Mutating an antibody Fv against an archaeal exosome protein

The starting design was an antibody Fv modelled against an exosome protein from a Thermoplasmatota archaeon. It lay across two helices and the target's C-terminal tail.

Target: MVTFHYIEFKTYCHATENLDKVKKAIENLVGQELEMEVSDAEGYYGNPIKILEGKISRNREMDAFFDRLPREIIKRLLDDLERRIDERCNFFFRIDKGKAYDEEFSLTRGDYSIRVRARVESYPSRKETAVEKMEEYLPFGKESA

Starting design: VH: QVQLQESGPGLVAPSQSLSITCTVSGFSIDDYYMNWVRQPPGKGLEWLGMIRFIGRQFYNSALKSRLSISKDNSKSQVFLKMNSLHTDDTARYYCARDYRRRFPYWGQGTTVTVSS VL: DIVLTQSPASLSASVGETVTITCRASGNIHKYLAWYQQKQGKSPQLLVYYANKLADGVPSRFSGSGSGTQYSLKINSLQPDDFGSYYCQHRSGSSATFGGGTKLEIK

Folding the sequences together gives this model.
């Protein structure tokens, strides 16, 4: 069964940050080494930043990613699921970047974050269907009765 | 043993507020969605609202302005409050445990009569 | 918001007969439909979920079917204990609704 087309990870490396540490934070979250695209950009104040982007698309890797997430994150995702899935069936959330470097994963709304975007495969391709699929897929939502 | 038990005021005057407590045992309300459902005498079931794992709430749109659901995980209790009561709010009120979009466990219900 | 239209509203039948109750949804609910039995003075009891799956301890003479917007509950070989009211139910991610109910009475 195919749940996602892919999962993308994106974060920023500001001029004052160490690029290798930022890469480590993403790889800690993903649970494996990850080939990342690095590009240059400007921040809000014109300051230089780097954009790091990575992607996993193998079913086994994508399933392992969600299976590793702490139970408390899964509960929070399920609580807000309708707000985290858009009309294009993208499921997204943000993980604290600093904590991820220390192998501690927590949800955040802040900009110092790793952005996760999972493209949900749903039929029909509608938000409501994707929400239902994610409720069945996420480990806590599939609890035994 | 999973158990749910509603307790409420019995008789309430119109325009007042209703408060009902659902006390549970045999499970953690951190791990399930909890729902409120009512049934007027001789009529069908009407869903009132739910509260999710960490506390997000959803309500019957027709009643939303008058309803509030909360819970206290440490006391294993879920609460229903309804404001501005009318005689049409006379019903048996149930709490139910939600599992993957169905309600396998219900309390026995508590009857609330709204009468002047 | 999904509306469930249940029919018939009432039904008389004899022990041993087979009956069918229907539930129509105002939009596609993707088999997220449950059936409940409620005996007079008692709480509802789950019979069927996900359109066609029997809850634990429910006799196999009960069966559910349907997809999309059309669903039904079939009771084969009615027993005396089967008389009461039946409700269909859909719970979406953010709401729930019940059908209007079907009262099944002994003839």
């Amino acid at each position: 069964m195919v749940t996602f087309h892919y999962i993308e990870f994106k974060t920023y490396c500001h001029a004052t940050e160490n690029l290798d540490k930022v890469k480590k934070a993403i790889e800690n979250l993903v649970g494996q080494e990850l080939e990342m695209e690095v590009s240059d950009a400007e921040g809000y104040y014109g300051n230089p930043i780097k954009i790091l982007e990575g992607k996993i698309s193998r079913n086994r890797e994508m399933d392992a990613f969600f299976d590793r997430l702490p139970r408390e994150i899964i509960k929070r995702l399920l609580d807000d699921l309708e707000r985290r899935i858009d009309e294009r069936c993208n499921f997204f959330f943000r993980i604290d970047k600093g904590k991820a470097y220390d192998e501690e994963f927590s949800l955040t709304r802040g900009d110092y974050s790793i952005r996760v975007r999972a493209r949900v495969e749903s039929y029909p391709s509608r938000k409501e269907t994707a929400v239902e699929k994610m409720e069945e897929y996420l480990p806590f939502g599939k609890e035994s009765a | 043993q999973v158990q749910l038990q509603e307790s409420g005021p019995g008789l309430v005057a119109p325009s007042q507020s209703l408060s009902i407590t659902c006390t549970v045992s045999g499970f953690s309300i951190d791990d399930y969605y909890m729902n409120w459902v009512r049934q007027p005498p001789g009529k069908g079931l009407e869903w009132l609202g739910m509260i999710r794992f960490i506390g997000r709430q959803f309500y019957n749109s027709a009643l939303k302005s008058r309803l509030s659901i909360s819970k206290d995980n440490s006391k294993s209790q879920v609460f229903l409050k309804m404001n501005s009561l009318h005689t049409d709010d006379t019903a048996r009120y149930y709490c139910a445990r939600d599992y993957r979009r169905r309600f396998p466990y219900w309390g026995q219900g508590t009857t609330v009569t709204v009468s002047s | 918001d999904i509306v469930l239209t249940q029919s018939p509203a009432s039904l008389s039948a004899s022990v041993g007969e087979t009956v069918t109750i229907t539930c129509r949804a105002s939009g596609n609910i993707h088999k997220y439909l449950a059936w409940y039995q409620q005996k007079q003075g008692k709480s509802p009891q789950l019979l069927v979920y996900y359109a066609n799956k029997l809850a634990d301890g429910v006799p196999s003479r009960f069966s559910g079917s349907g997809s999309g917007t059309q669903y039904s509950l079939k009771i084969n070989s009615l027993q005396p204990d089967d008389f009461g009211s039946y409700y269909c139910q859909h719970r979406s991610g953010s709401s729930a609704t019940f059908g209007g109910g079907t009262k099944l009475e002994i003839k």

Residues are numbered sequentially along each chain. Heavy-chain F53 packed against target K75, L78 and F140, while the backbone of its loop, CDR-H2, hydrogen-bonded to target D79. Heavy-chain Y99 met target E143, and heavy-chain R100 and R101 formed salt bridges with target E136 and E135. All structures and changes in binding described here were computed, and none was checked by experiment.

The first variant combined heavy-chain R56N and D98Q with light-chain G93R and was predicted to improve binding. Light-chain G93 had only grazed target E135. The arginine reached between the helices, packing against target L81 and V131, hydrogen-bonding to the L78 backbone and forming salt bridges with E82 and E135. Heavy-chain N56 gave up a salt bridge with target D80 but escaped the like charge of target R83, while heavy-chain position 98 had no steady contact before or after. The new arginine plausibly helped, although the pose also shifted and no mutation was tested alone. This variant became the running best.

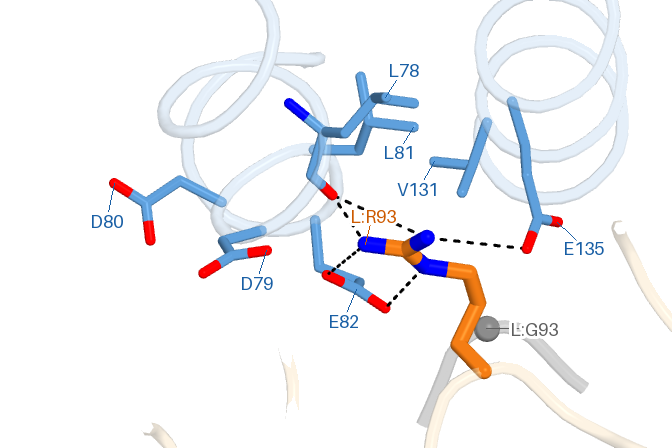
Light-chain G93R near target L78, L81, E82, V131 and E135, with the old side chain gray, the new one orange and target residues blue. Throughout, dashed lines are the polar contacts of just the one model drawn; the description keeps to bonds found in a majority of the models.

Light-chain Y32F was predicted to leave binding about the same. Both rings packed against target E132, suggesting that the hydroxyl contributed little. The running best kept its tyrosine.

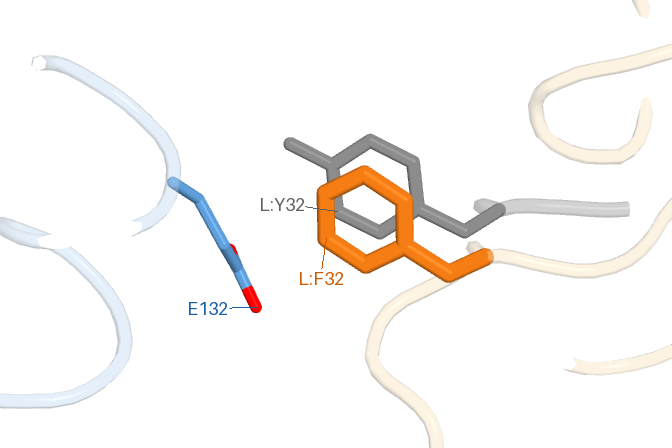
Light-chain Y32F beside target E132.

Heavy-chain Y32L and Y33V together were predicted to impair binding greatly. In CDR-H1, Y32 had brushed target G141 and K142, and Y33 had hydrogen-bonded to target D79 and the L78 backbone. Neither replacement kept a steady contact, probably because these smaller side chains lacked both reach and a hydroxyl. The pair was discarded.

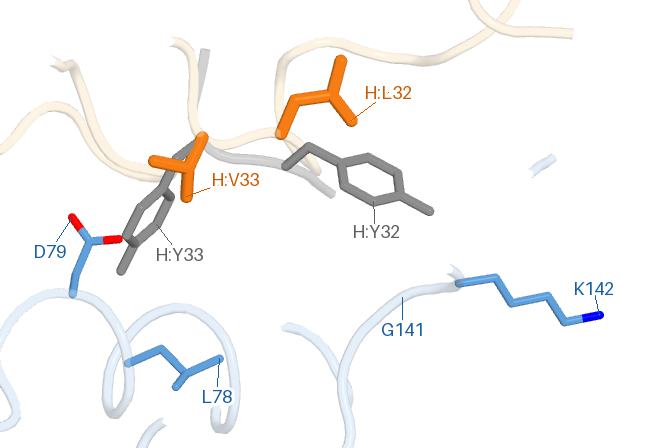
Heavy-chain Y32L and Y33V with target L78, D79, G141 and K142.

For heavy-chain R52Y with N56Y, the prediction was a severe impairment of binding. R52 had packed against target D79 and formed a salt bridge with E82, while N56 lay lightly against target D80. The variant could not be placed reliably on the target and was dropped. Two large rings may have crowded CDR-H2 against the helix.

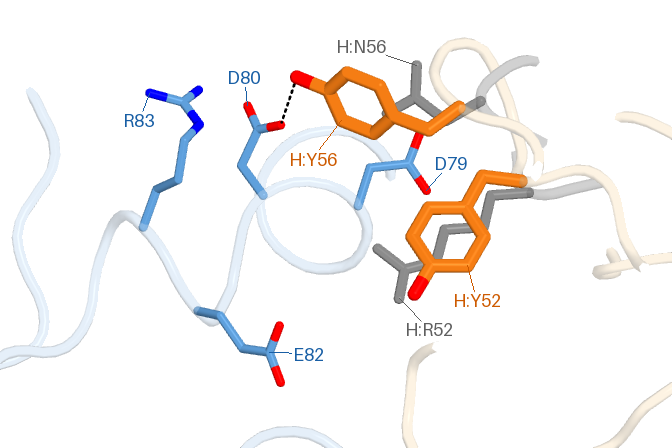
Heavy-chain R52Y and N56Y near target D79, D80, E82 and R83.

The next variant carried heavy-chain R100K with light-chain S92R and R93Y, and was predicted to impair binding sharply. No dependable pose emerged. Light-chain S92 had made no steady contact, but heavy-chain R100 had engaged target E136, and light-chain R93 had bridged target E82 and E135. Lysine offers fewer hydrogen-bond donors than arginine and tyrosine lacks its charge, so either loss could have mattered. None of these mutations was kept.

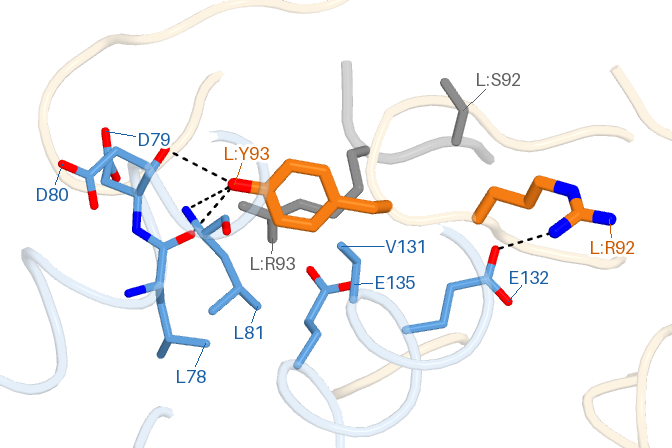
Light-chain S92R and R93Y near target L78, L81, V131, E132 and E135.

Heavy-chain D30E and Y32A, together with light-chain R93G, were predicted to impair binding heavily, leaving the pose uncertain. Heavy-chain D30 had bonded to target K75 through its backbone, and heavy-chain Y32 had skimmed the tail. Glycine removed the light-chain arginine's salt bridges, but the starting design had docked with glycine there, so that reversal may not be the whole explanation. The running best stood.

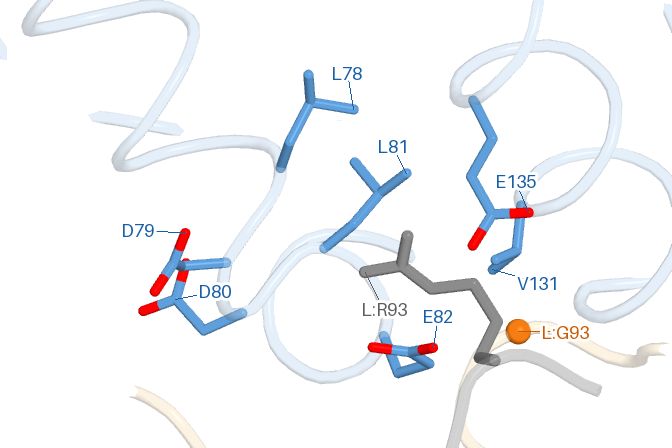
Light-chain R93G with target L78, L81, E82, V131 and E135.

Heavy-chain R97K and Y99K were predicted to impair binding. In CDR-H3, K97 preserved the salt bridge with target E143. K99 still packed against that residue but lost the tyrosine's hydrogen bond to its backbone. Extra positive charge apparently did not make up for what was removed, and the variant was set aside.

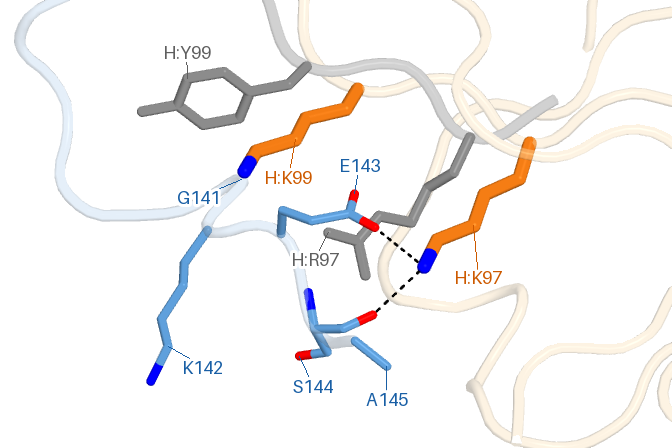
Heavy-chain R97K and Y99K beside target G141 through A145.

Pairing heavy-chain S28F with light-chain A96V was predicted to improve binding. Neither position touched the target steadily before or after, so direct contacts did not explain the gain. Elsewhere, heavy-chain Y33 and Y99 began packing against target F140, while heavy-chain D31 lost its contacts with target R71 and F140. The larger side chains may have helped settle the binding loops. Both mutations joined the running best.

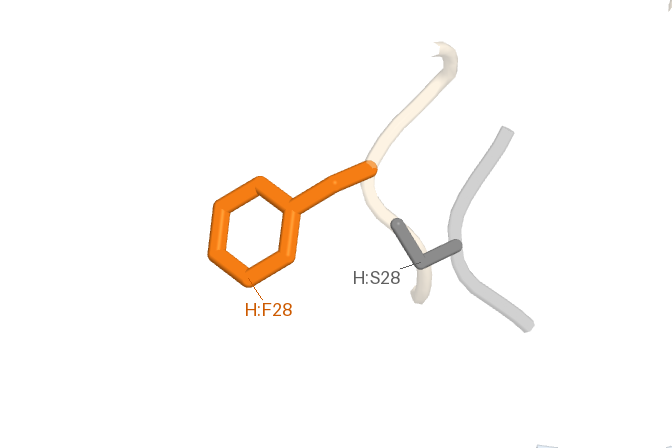
Heavy-chain S28F, with no target residue close enough to be drawn.

With heavy-chain D31N and Q98L, binding was predicted to be impaired. D31 had formed a salt bridge with target K75, despite lying near the like charge of E72. N31 instead hydrogen-bonded to target R71 and K75 and packed against F140, while L98 lost the glutamine's faint touch on F140. Heavy-chain Y32, Y33 and R97 also lost contacts with the tail, which may have outweighed the new bonds. Neither mutation was carried forward.

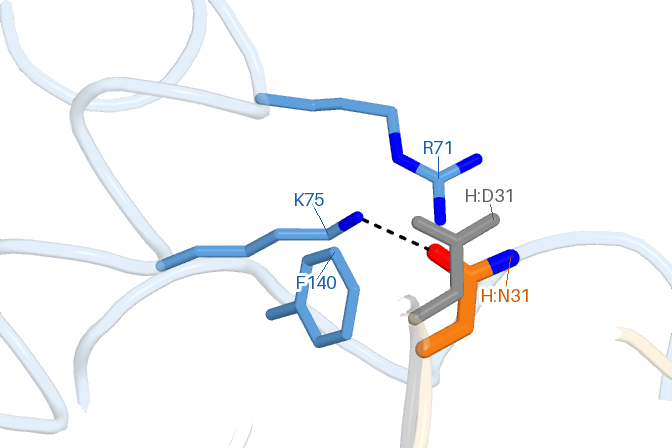
Heavy-chain D31N near target R71, K75 and F140.

Heavy-chain R100V alone was predicted to impair binding greatly. The arginine had hydrogen-bonded to the backbone of target E135 and L138 and packed against F140. Valine merely rested against target E136, the pose shifted, and heavy-chain Y33 and F53 lost their packing against F140. A long side chain that donates hydrogen bonds seemed to anchor the junction of helix and tail, and the arginine stayed.

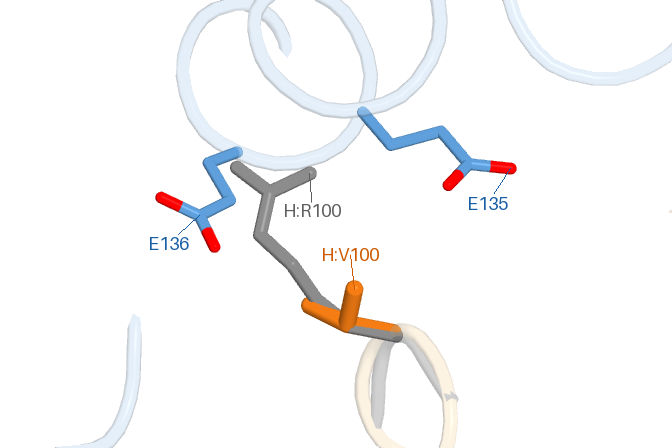
Heavy-chain R100V near target E135 and E136, with the old binder laid onto the new pose.

Heavy-chain F27L, D30R and Y32H were together predicted to impair binding severely, and no trustworthy pose was found. F27 had grazed target A145, D30 had bonded to target K75 through its backbone, and Y32 had hydrogen-bonded to the target K142 backbone. An arginine near K75 might be repelled, and histidine might fall short of the tail, but these effects could not be separated. The variant was rejected.

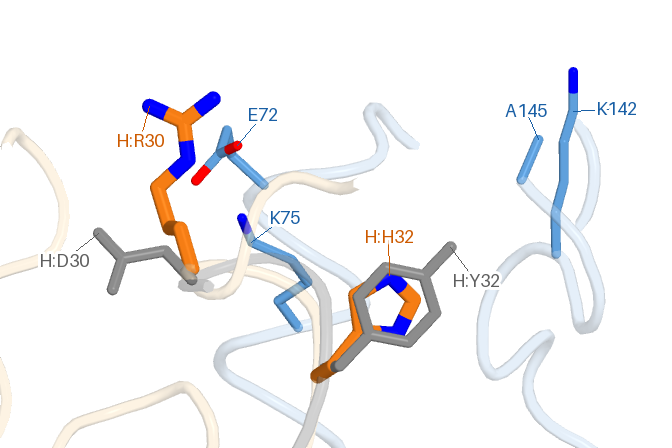
Heavy-chain D30R and Y32H near target E72, K75, K142 and A145, with the variant laid onto the earlier design's pose.

The single mutation heavy-chain R52L was predicted to improve binding greatly. By this stage the arginine no longer paired with target E82, and only packed against D79 and bonded to its backbone. Leucine kept the packing. Heavy-chain Y33 switched its hydrogen bond from target D79 to E135, heavy-chain Y32 reached the target S144 backbone, and heavy-chain I54 added packing against target K75. With light-chain R93 already pairing with E82, a compact nonpolar residue may have fitted better than another long, charged one. This variant became the running best.

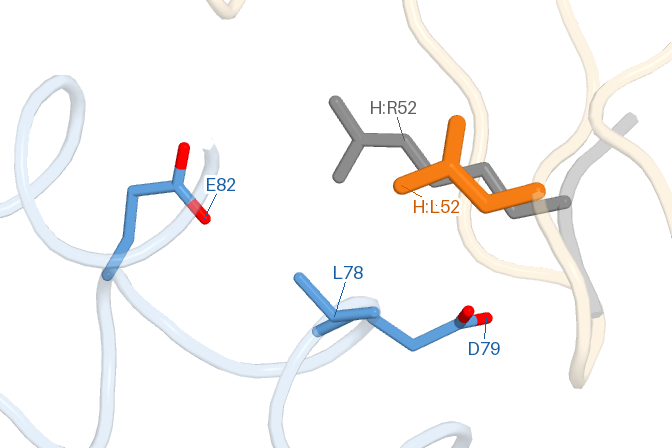
Heavy-chain R52L beside target L78, D79 and E82.

A large impairment of binding was predicted for heavy-chain I54D. The isoleucine had packed against target K75, R76 and D79, and without it the antibody had no convincing placement. Although two of those neighbors are basic, their side chains have long nonpolar stretches. Aspartate probably sacrificed that packing while bringing a like charge close to D79. Isoleucine was retained.

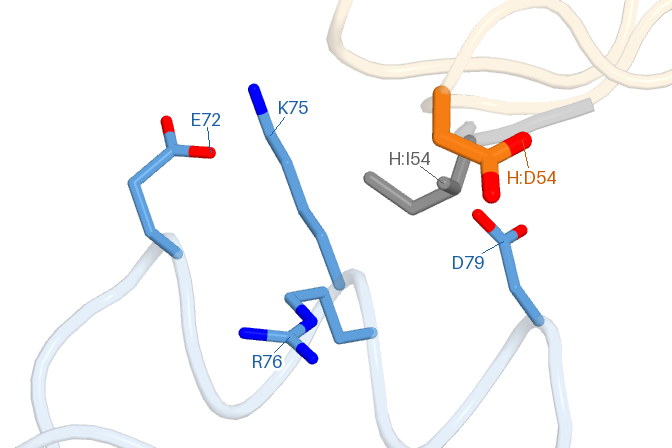
Heavy-chain I54D among target E72, K75, R76 and D79.

Heavy-chain L52N and R100K with light-chain R93Y were predicted to impair binding sharply, again without a reliable pose. The variant put a polar group where leucine had packed against target D79, and replaced both the arginine at the base of the tail and the one between the helices. R100K and R93Y had fared poorly together before, but neither was tested alone. The running best was unchanged.

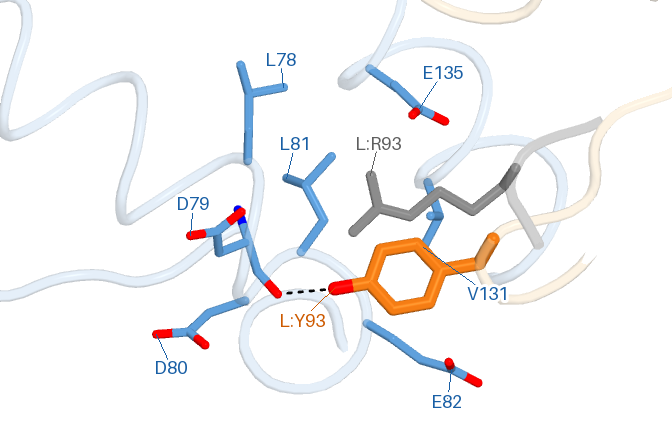
Light-chain R93Y with target L78, L81, E82, V131 and E135.

Heavy-chain Y33H was predicted to impair binding greatly. The tyrosine had hydrogen-bonded to target E135 while packing against F140, and the histidine variant yielded no credible pose. Like valine earlier, histidine was probably too short to span the site, despite its polar ring. The mutation was not kept.

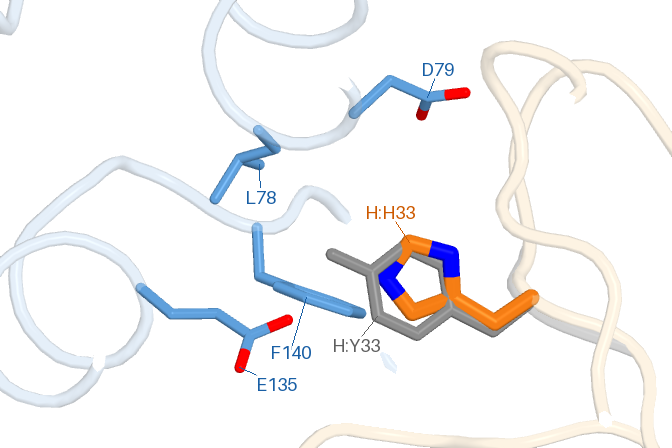
Heavy-chain Y33H near target L78, D79, E135 and F140, with the variant laid onto the earlier design's pose.

The best design overall carried heavy-chain S28F, R52L, R56N and D98Q with light-chain G93R and A96V. It was predicted to bind far better than the start, with a confidently modelled interface.

Final design: VH: QVQLQESGPGLVAPSQSLSITCTVSGFFIDDYYMNWVRQPPGKGLEWLGMILFIGNQFYNSALKSRLSISKDNSKSQVFLKMNSLHTDDTARYYCARQYRRRFPYWGQGTTVTVSS VL: DIVLTQSPASLSASVGETVTITCRASGNIHKYLAWYQQKQGKSPQLLVYYANKLADGVPSRFSGSGSGTQYSLKINSLQPDDFGSYYCQHRSRSSVTFGGGTKLEIK

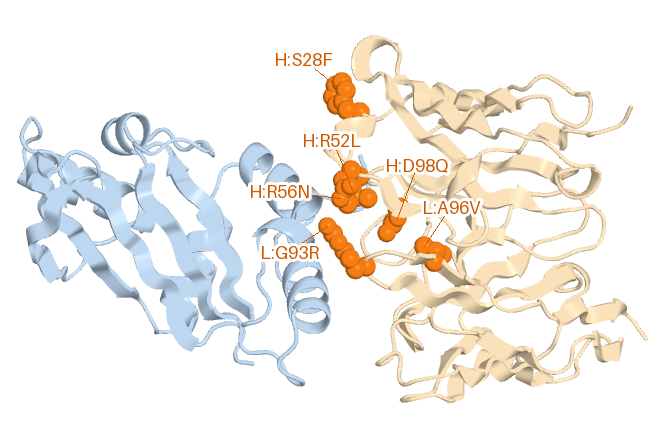
The final complex, with the target pale blue, the binder pale orange and side chains that differ from the start shown as orange spheres.

The predictions favor a binder that holds both helices and the tail. Along target K75 to D79, they favor nonpolar packing from heavy-chain L52, F53 and I54, with the CDR-H2 backbone bonding to D79. Around target F140, they favor heavy-chain Y33 for its ring and reach, and heavy-chain R100 for its bonds to the target backbone. Variants tested only in combination also support light-chain R93 between target E82 and E135, heavy-chain Y32 and Y99 along the tail, and heavy-chain D31 opposite target K75.

The changes to avoid are an acid at heavy-chain 54, shorter side chains at heavy-chain 33 or 100 and, less certainly, paired bulky rings at heavy-chain 52 and 56. Although much of this site is acidic, the predictions favor positive charge only where it has well-placed partners, and at heavy-chain 52 they preferred leucine to arginine.